A lysine on an exposed β-strand marks this site on a Nocardia anti-sigma factor. Valines, threonines and a few charged residues surround it, and an antibody Fv reaches it with both chains.

Target sequence: MSERVSESVTETTTVAVTVPATPEQLTMLRALAETVLLIADFGLDEVTDIRLALDEIATVLLQDAVPESTISCAFTYREGVLKAVIQAVGRSETEVGAGSFGWHIVQTLTDSVTATRAPFDAAVDGYPTVVEFVWARGELDEQ

Starting Fv: VH: QITLKESGPTLVKPTQTLTLTCTFSGFSLDTVGMRLSWIRQPPGKALEWLASILRNDMKAYNPSLKSRLTVTKDTSKNQVVLTMTNMDPVDTATYYCARIDNYTIDYWGQGTLVTVSS VL: DIQMTQSPSSLSTSVGDRVTITCRASQDLFYFLAWYQQKPGKAPKLLIYDAKFLESGVASRFSGSGSGTDFTFTISSLQPEDVATYFCQQTLTVLLTFGQGTKLEIK

A model of the two together, with the target as the first chain:
Amino acid sequence: MSERVSESVTETTTVAVTVPATPEQLTMLRALAETVLLIADFGLDEVTDIRLALDEIATVLLQDAVPESTISCAFTYREGVLKAVIQAVGRSETEVGAGSFGWHIVQTLTDSVTATRAPFDAAVDGYPTVVEFVWARGELDEQ
Amino acid sequence: QITLKESGPTLVKPTQTLTLTCTFSGFSLDTVGMRLSWIRQPPGKALEWLASILRNDMKAYNPSLKSRLTVTKDTSKNQVVLTMTNMDPVDTATYYCARIDNYTIDYWGQGTLVTVSS
Amino acid sequence: DIQMTQSPSSLSTSVGDRVTITCRASQDLFYFLAWYQQKPGKAPKLLIYDAKFLESGVASRFSGSGSGTDFTFTISSLQPEDVATYFCQQTLTVLLTFGQGTKLEIK
Repeated sequence: MSERVSESVTETTTVAVTVPATPEQLTMLRALAETVLLIADFGLDEVTDIRLALDEIATVLLQDAVPESTISCAFTYREGVLKAVIQAVGRSETEVGAGSFGWHIVQTLTDSVTATRAPFDAAVDGYPTVVEFVWARGELDEQ
Repeated sequence: QITLKESGPTLVKPTQTLTLTCTFSGFSLDTVGMRLSWIRQPPGKALEWLASILRNDMKAYNPSLKSRLTVTKDTSKNQVVLTMTNMDPVDTATYYCARIDNYTIDYWGQGTLVTVSS
Repeated sequence: DIQMTQSPSSLSTSVGDRVTITCRASQDLFYFLAWYQQKPGKAPKLLIYDAKFLESGVASRFSGSGSGTDFTFTISSLQPEDVATYFCQQTLTVLLTFGQGTKLEIK
């Protein structure tokens, strides 16, 4: 048996959406997240907590979003571990989530969270921002 | 066929600005999870990540160096450009352009040695 | 910032020997770790991704294992062409970090 992963392995997939950076688009981000989590057989409590983490991240990013910019979210799932990458363009150079209670919630709920903010970039008229978090699926799934 | 090639000066004086170009082919930076990164390696030392450009013109920089770095792309030429200001002899290194698929580097350019000296 | 520590820093052994290199991370990486080979004067080459999977075209004598903070890279039977520096990389975050490398030589 070859030890190589087949070149047609689609079970390690990244699903992504890019939408206007507006509060009503949180519904689209939630729907994507819930769909990915359902397919990956996460427990109900985990789905709730992951959605809360995503909501808090998106809220922080939307509060600082450059007008008429976009927010995007990509999910990758493999072997019980979800990685989410959220991208937006911020108006300020302030650290993502600085002093925010919501950011503390994200740090508490996720297995790892990282945020980076690039210097001002004229191509996007703001500060390119990447937030990513990891969630390892638990073994005690009651569903 | 995937290719990556670095080009630019091989000798730079202290305080000057370095500009390196990566010309790539065989893939699109618009693909989800696809990134192009600059990574350097001082002679005999460990690799150090400098910057990445992601889809939708998103960018990430090494926090210790981000005030000196700018990465841009020119989609019409399939090029990504790194600019690094205020060069110093400690910045002497081989500079690599690399393709990243979900944070794993699956293709590397040949690298270009940049020497910073008077 | 995630620190990666490799051991040993250098290794000299004989053709046919089993080679083991370890990589320790400063935090839980789950399986987000890759191994690279860099031959003298050449760019690095990906050997192992996600801790244990061989990249296409990589010889089956190479393998990887581990999860969390401790990872192992193995060459089951060392060949002359395996003289190189090997290093790990955490792939968990966009802030990429690398191990210092292990220089492998043949006695």

All structures and outcomes here are computed predictions, untested by experiment. Antibody residues carry H: for the heavy chain or L: for the light chain, while target residues, such as that lysine, Lys83, have no prefix. Numbering is sequential along each chain and follows no antibody scheme. Each variant is compared with its parent, the best design so far.

## Variant 1

Q: Is the L:L95Y variant predicted to bind worse than the parent?

A: Yes, far worse. In CDR-L3, L:Leu95 rests against Thr114 and Thr116 on one strand of the target. With tyrosine there, the antibody cannot be placed reliably. A rigid ring may be too large for the space that leucine fills.

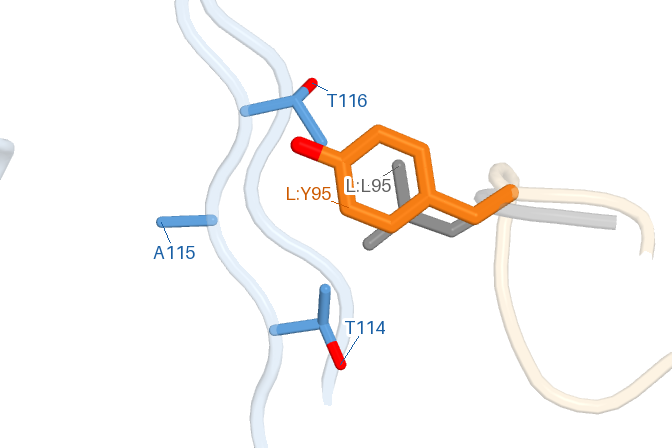
L:L95Y beside Thr114, Ala115 and Thr116, with the old side chain gray, the new one orange and target residues blue. The close-ups each come from a single predicted structure, whose polar contacts are dashed; the discussion ignores those that don't recur across predictions.

## Variant 2

Q: Is L:F32Y/L:T91Q worth pursuing for binding?

A: No, it is predicted to bind much worse. Both positions meet Lys83 in the parent: L:Phe32 of CDR-L1 lies against it and Val81, while L:Thr91 of CDR-L3 hydrogen-bonds to it through the backbone. The variant has no dependable pose. The added hydroxyl or the longer glutamine might crowd the lysine.

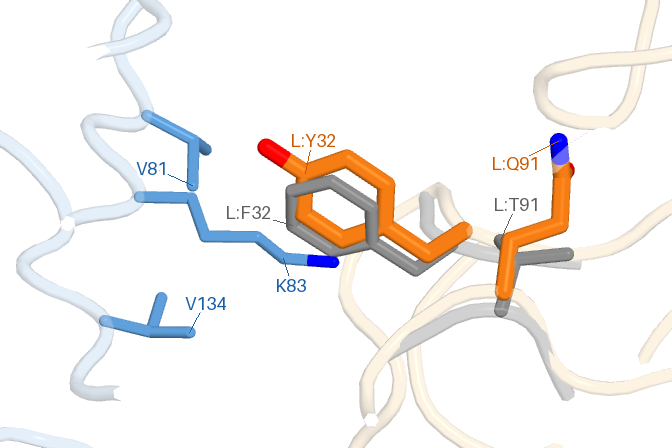
L:F32Y/L:T91Q with Val81, Lys83 and Val134.

## Variant 3

Q: What does H:L54Y/H:D57F/L:F30Y/L:T91L do to complex formation?

A: Complex formation is predicted to be strongly disfavoured. The parent's L:Phe30, in CDR-L1, covers Val81, Asp111, Val134 and Ala136, a mostly nonpolar patch. In CDR-H2, H:Leu54 and H:Asp57 only graze the target. All four mutations add bulk, including the one beside Lys83, but no trustworthy complex emerges to show which is poorly tolerated.

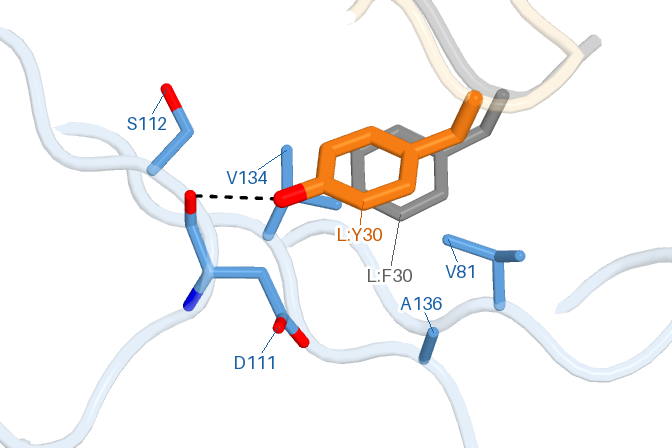
L:F30Y among Val81, Asp111, Val134 and Ala136.

## Variant 4

Q: Does H:V32Q/H:Y103W show enhanced predicted affinity over the parent?

A: Yes, enhanced. In CDR-H3, H:Tyr103 leans on Lys83 and hydrogen-bonds to Glu132. Tryptophan gives up that bond but spans Thr76 and Lys83, so broader coverage may matter more here. In CDR-H1, H:Gln32 keeps the valine's contact with Ala16 and loses Thr14, and elsewhere L:Leu92 leaves Val134. Neither mutation can be credited alone, and both carry forward.

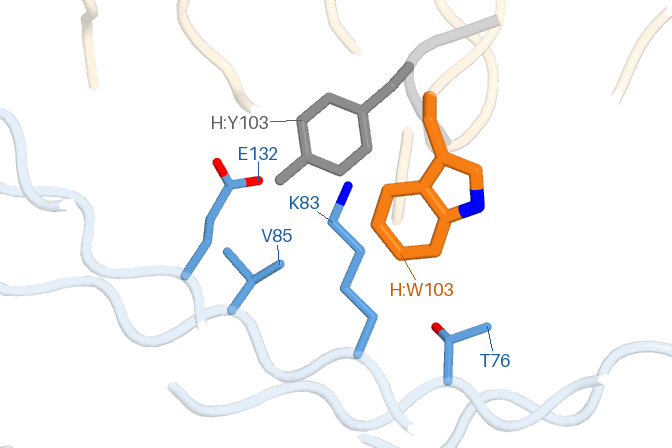
H:Y103W with Thr76, Lys83, Val85 and Glu132.

## Variant 5

Q: Would H:N56S/H:M58H/H:W103Q/L:T91D tighten or loosen the grip on the target?

A: Loosen it greatly, the prediction says. In the parent's CDR-H2, H:Met58 lies across Gln87, Val89 and Pro128, while H:Asn56 only brushes Thr18 and Val124. Making H:Met58 and H:Trp103 more polar plausibly removes useful packing. An aspartate near Lys83 might seem attractive, but the pose is too uncertain to show any pairing.

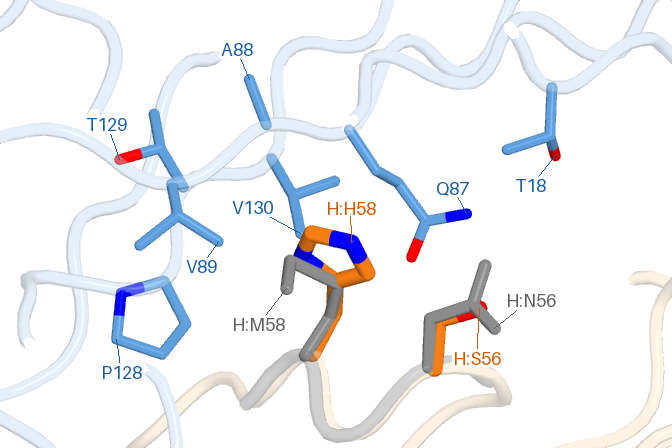
H:N56S/H:M58H near Thr18, Gln87, Val89 and Pro128.

## Variant 6

Q: Does binding get worse or better with L:L95Y on the current parent?

A: Much worse, as computed. This time the contacts can be read: tyrosine keeps Thr116 but loses the leucine's contact with Thr114. L:Phe32 and L:Leu92 both pick up Val134, without making up the difference. The same lone mutation fares badly in two backgrounds, which suggests that leucine fits these threonines better than a bulky ring.

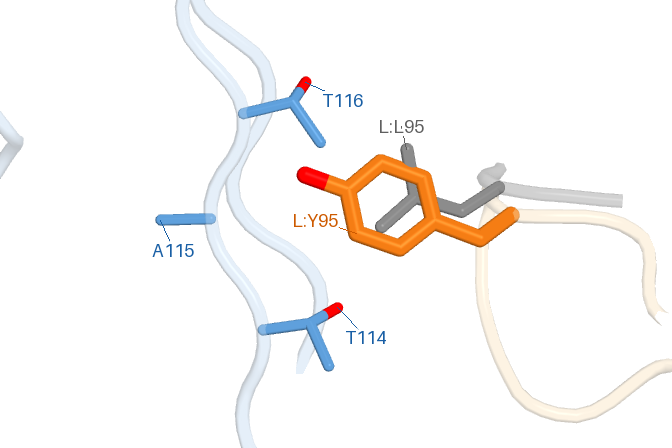
L:L95Y alongside Thr114, Ala115 and Thr116.

## Variant 7

Q: Is H:D57G/H:M58N/H:W103G/L:F53Y worse at binding than the parent?

A: Yes, it is predicted to be far worse. Neither glycine keeps a steady contact, so the tryptophan's coverage of Thr76 and Lys83 disappears. H:Asn58 loses Val89, although it hydrogen-bonds to Gln87 and the backbone of Thr129. In CDR-L2, L:Tyr53 adds hydrogen bonds to Thr10 and Glu79. Surface hydrogen bonds compete with water, and these apparently cannot repay the lost packing.

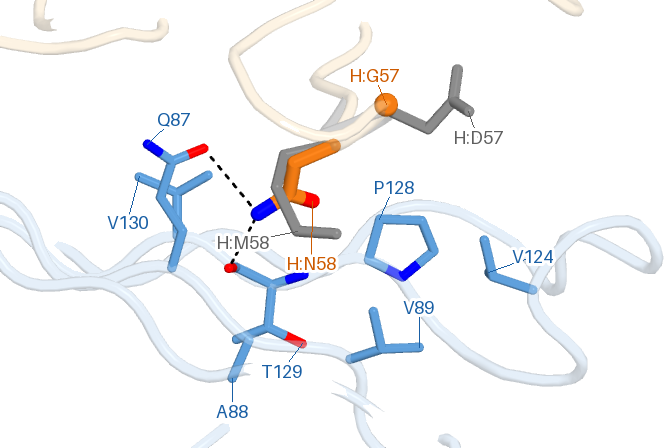
H:D57G/H:M58N with Gln87, Val89, Val124, Pro128 and Thr129.

## Variant 8

Q: Is H:M58G/H:W103R worth pursuing for binding?

A: No, its modelled binding is much weaker, with no reliable placement on the target. Glycine removes the side chain that covers Gln87, Val89 and Pro128. Arginine replaces the ring beside Lys83 with a positive charge that could repel the lysine. Either change might be responsible.

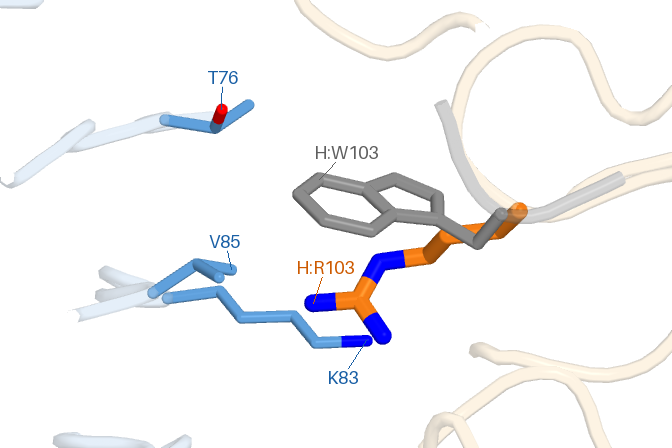
H:W103R, laid onto the parent's pose, with Thr76, Lys83 and Val85.

## Variant 9

Q: How does H:A60H/H:Y61M/L:F53D/L:T93N affect complex formation?

A: It is predicted to be heavily disfavoured. The mutations remove two aromatic rings, H:Tyr61 of CDR-H2 from Ala118 and Pro119, and L:Phe53 from Arg78. They also alter L:Thr93, which sits on Thr114, and enlarge H:Ala60 beside Thr116. Aspartate could attract Arg78 yet repel neighbouring Glu79, but without a credible pose the cause stays open.

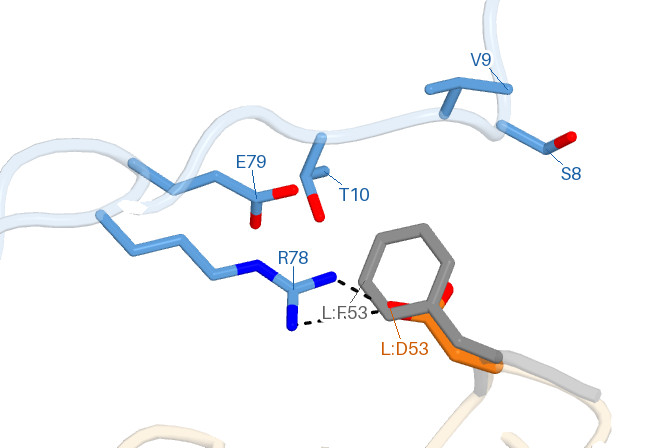
L:F53D near Val9, Thr10, Arg78 and Glu79.

## Variant 10

Q: Does H:Q32I/H:M58I show enhanced affinity over the parent?

A: No, predicted affinity is sharply diminished. The parent touches Ala16 through H:Gln32 and the Val89 patch through H:Met58, whereas the variant finds no convincing arrangement. Isoleucine is nonpolar like methionine, but shorter and branched near the backbone. The patch may therefore need reach and flexibility, although H:Q32I could also be at fault.

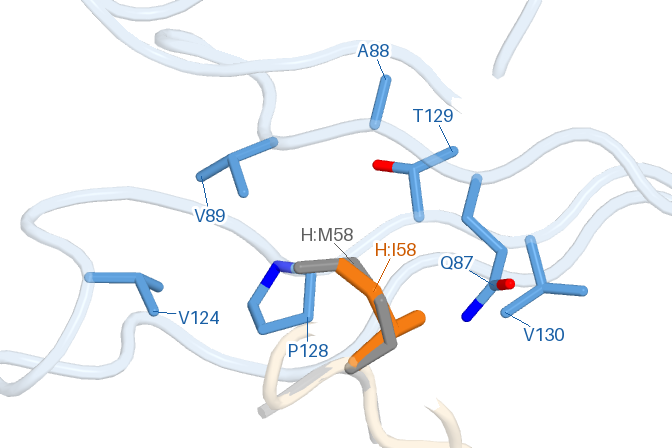
H:M58I with Gln87, Val89, Pro128 and Val130.

## Variant 11

Q: Would H:R55Y/L:F32T tighten or loosen the hold on the target?

A: It is expected to loosen it a great deal. H:Arg55 in CDR-H2 only skims Thr18, Ser72 and Gln87, while L:Phe32 presses against Val81 and Lys83. Threonine is probably too small to replace that ring. The variant's geometry is unresolved, however, and the two effects cannot be separated here.

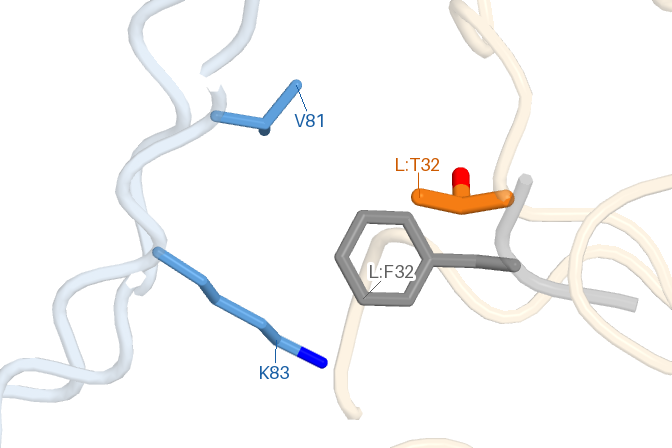
L:F32T beside Val81 and Lys83.

## Variant 12

Q: Does binding get worse or better with H:N102M/L:F30E/L:F32Y/L:T93Q?

A: Far worse, by prediction, and no clear pose results. Glutamate in place of L:Phe30 would bring a negative charge to a largely nonpolar patch that also holds Asp111, a plausible mismatch. The mutations at L:Phe32 and L:Thr93 may disturb contacts with Lys83 and Thr114 as well. The parent's H:Asn102, in CDR-H3, scarcely reaches Thr14.

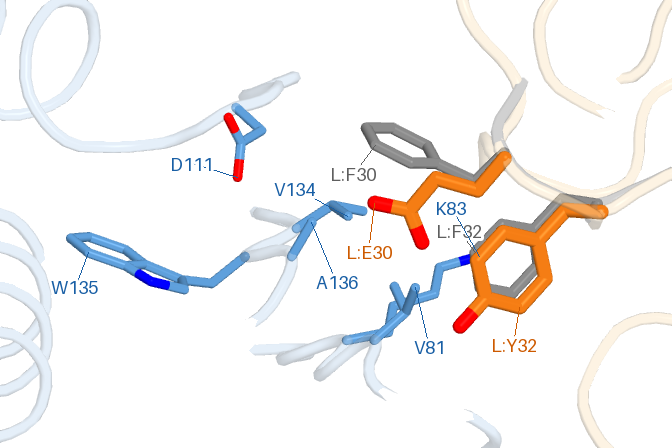
L:F30E/L:F32Y, laid onto the parent's pose, with Val81, Lys83, Asp111 and Val134.

## Variant 13

Q: Is H:W103H/L:T93H worse at binding than the parent?

A: Yes, it is computed to be worse. H:His103 hydrogen-bonds to Glu132 but no longer covers Thr76 and Lys83, while L:His93 keeps its contact with Thr114 and adds a hydrogen bond. CDR-H2 gains contacts with Thr18, Gln87 and Ala88, but H:Gln32 leaves Ala16 and H:Arg35 loses a salt bridge to Glu132. Again, new polar contacts seem a poor exchange for the tryptophan's broad face.

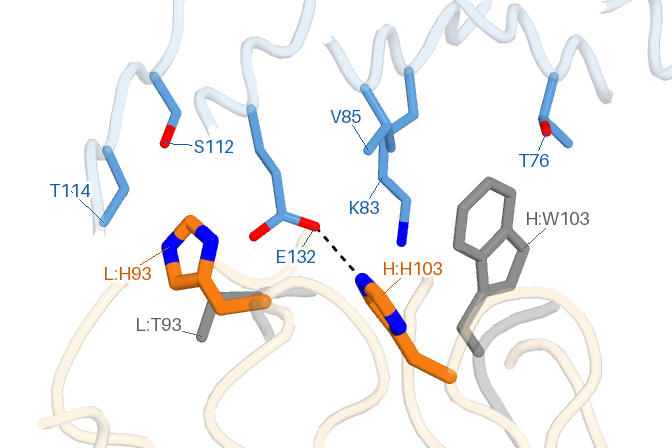
H:W103H/L:T93H with Thr76, Lys83, Thr114 and Glu132.

## Variant 14

Q: Is H:N102E worth pursuing for binding?

A: Yes, it is predicted to bind better. Asparagine just brushes Thr14, and glutamate touches Thr14 and Thr76 only lightly, so these contacts do not explain the gain. Because the mutation comes alone, the improvement still belongs to it, and H:Glu102 joins the parent.

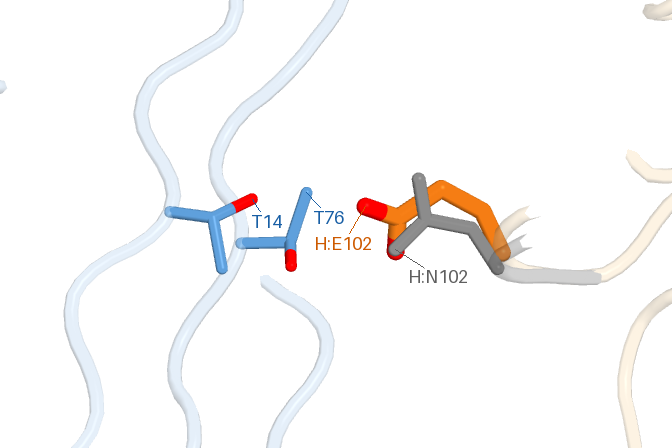
H:N102E near Thr14 and Thr76.

## Variant 15

Q: What does H:Q32V/H:G33L/H:R55Y/L:F53Y do to complex formation?

A: Complex formation is predicted to be favoured. In CDR-H1, H:Gly33 has no lasting contact, whereas leucine reaches Ala74 and Val85, a natural nonpolar match. H:Tyr55 settles against Gln87, which arginine only grazes, and H:Val32 keeps Ala16. L:Tyr53 turns a faint contact with Glu79 into packing on Val9, Arg78 and Glu79, plus a hydrogen bond to Glu79. Elsewhere, H:Asn56 bonds to Ser72 and H:Arg35 loses its salt bridge to Glu132. All four mutations carry forward together.

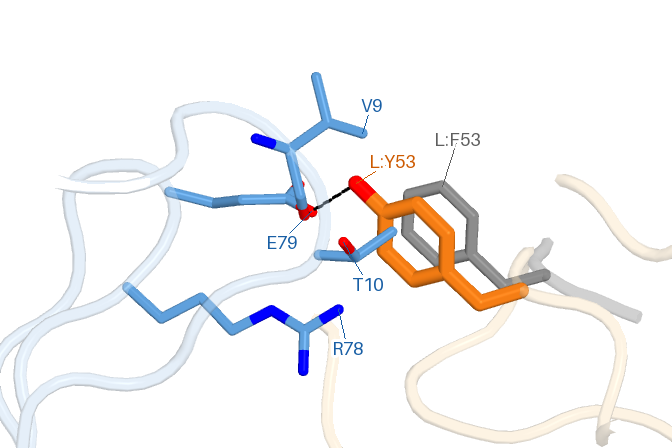
L:F53Y with Val9, Thr10, Arg78 and Glu79.

## Variant 16

Q: Does L:Y53F show enhanced affinity over the parent?

A: No, predicted affinity is comparable. Phenylalanine still rests on Glu79 but gives up the hydrogen bond and the contacts with Val9 and Arg78. Those interactions apparently add little, which points to the heavy-chain mutations, as a group, for the gain in variant 15. The parent keeps L:Tyr53.

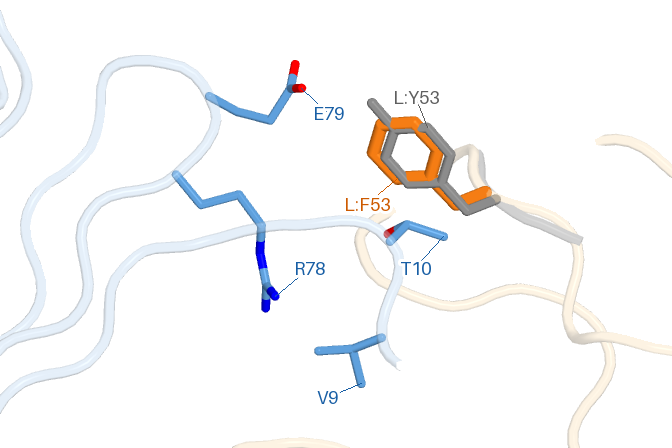
L:Y53F with Val9, Thr10, Arg78 and Glu79.

## What the target wants

Variant 15 is the best design overall, with a confidently modelled interface and far better predicted binding than the start. Its net mutations are H:G33L/H:R55Y/H:N102E/H:Y103W/L:F53Y.

Final Fv: VH: QITLKESGPTLVKPTQTLTLTCTFSGFSLDTVLMRLSWIRQPPGKALEWLASILYNDMKAYNPSLKSRLTVTKDTSKNQVVLTMTNMDPVDTATYYCARIDEWTIDYWGQGTLVTVSS VL: DIQMTQSPSSLSTSVGDRVTITCRASQDLFYFLAWYQQKPGKAPKLLIYDAKYLESGVASRFSGSGSGTDFTFTISSLQPEDVATYFCQQTLTVLLTFGQGTKLEIK

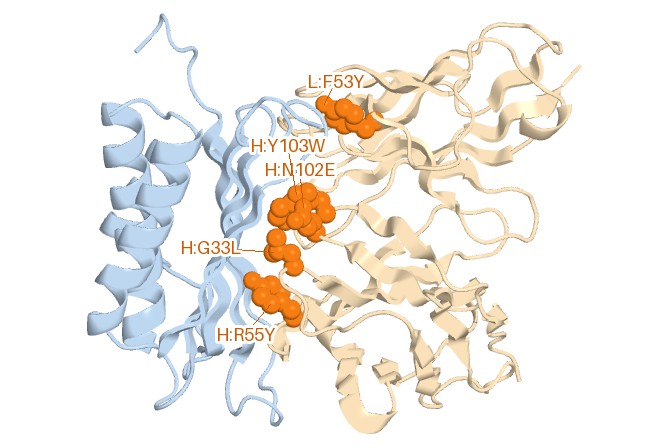
The whole final complex, with the target pale blue, the binder pale orange and side chains that differ from the start as orange spheres.

The predictions favour broad nonpolar coverage of the target's strands. Around Lys83, that means aromatic rings: H:Trp103 over Thr76, Lys83 and Val85, L:Phe32 against Val81 and Lys83, and L:Phe30 on the Val134 patch. Elsewhere they favour aliphatic side chains, with flexible H:Met58 across Gln87, Val89 and Pro128, and L:Leu95 on Thr116. H:Leu33 on Ala74 and Val85 and H:Tyr55 on Gln87 belong to a favourable combination, though neither is tested alone.

Polar contacts complete the modelled interface. L:Asp50 pairs with Arg78, L:Lys52 with Glu79 and H:Lys59 with Asp121, while the CDR-L3 backbone bonds to Lys83 and Glu132. H:Glu102 is preferred to asparagine and hydrogen-bonds to Thr14 in the final complex. L:Tyr53 can equally be phenylalanine.

The clearest thing to avoid is tyrosine in place of L:Leu95. Every variant that replaces H:Met58, H:Trp103, L:Phe30, L:Phe32, L:Thr91 or L:Thr93 also falls behind, although always alongside other mutations. Overall, the predictions favour keeping well-fitted rings and nonpolar side chains over trading them for extra hydrogen bonds or charges.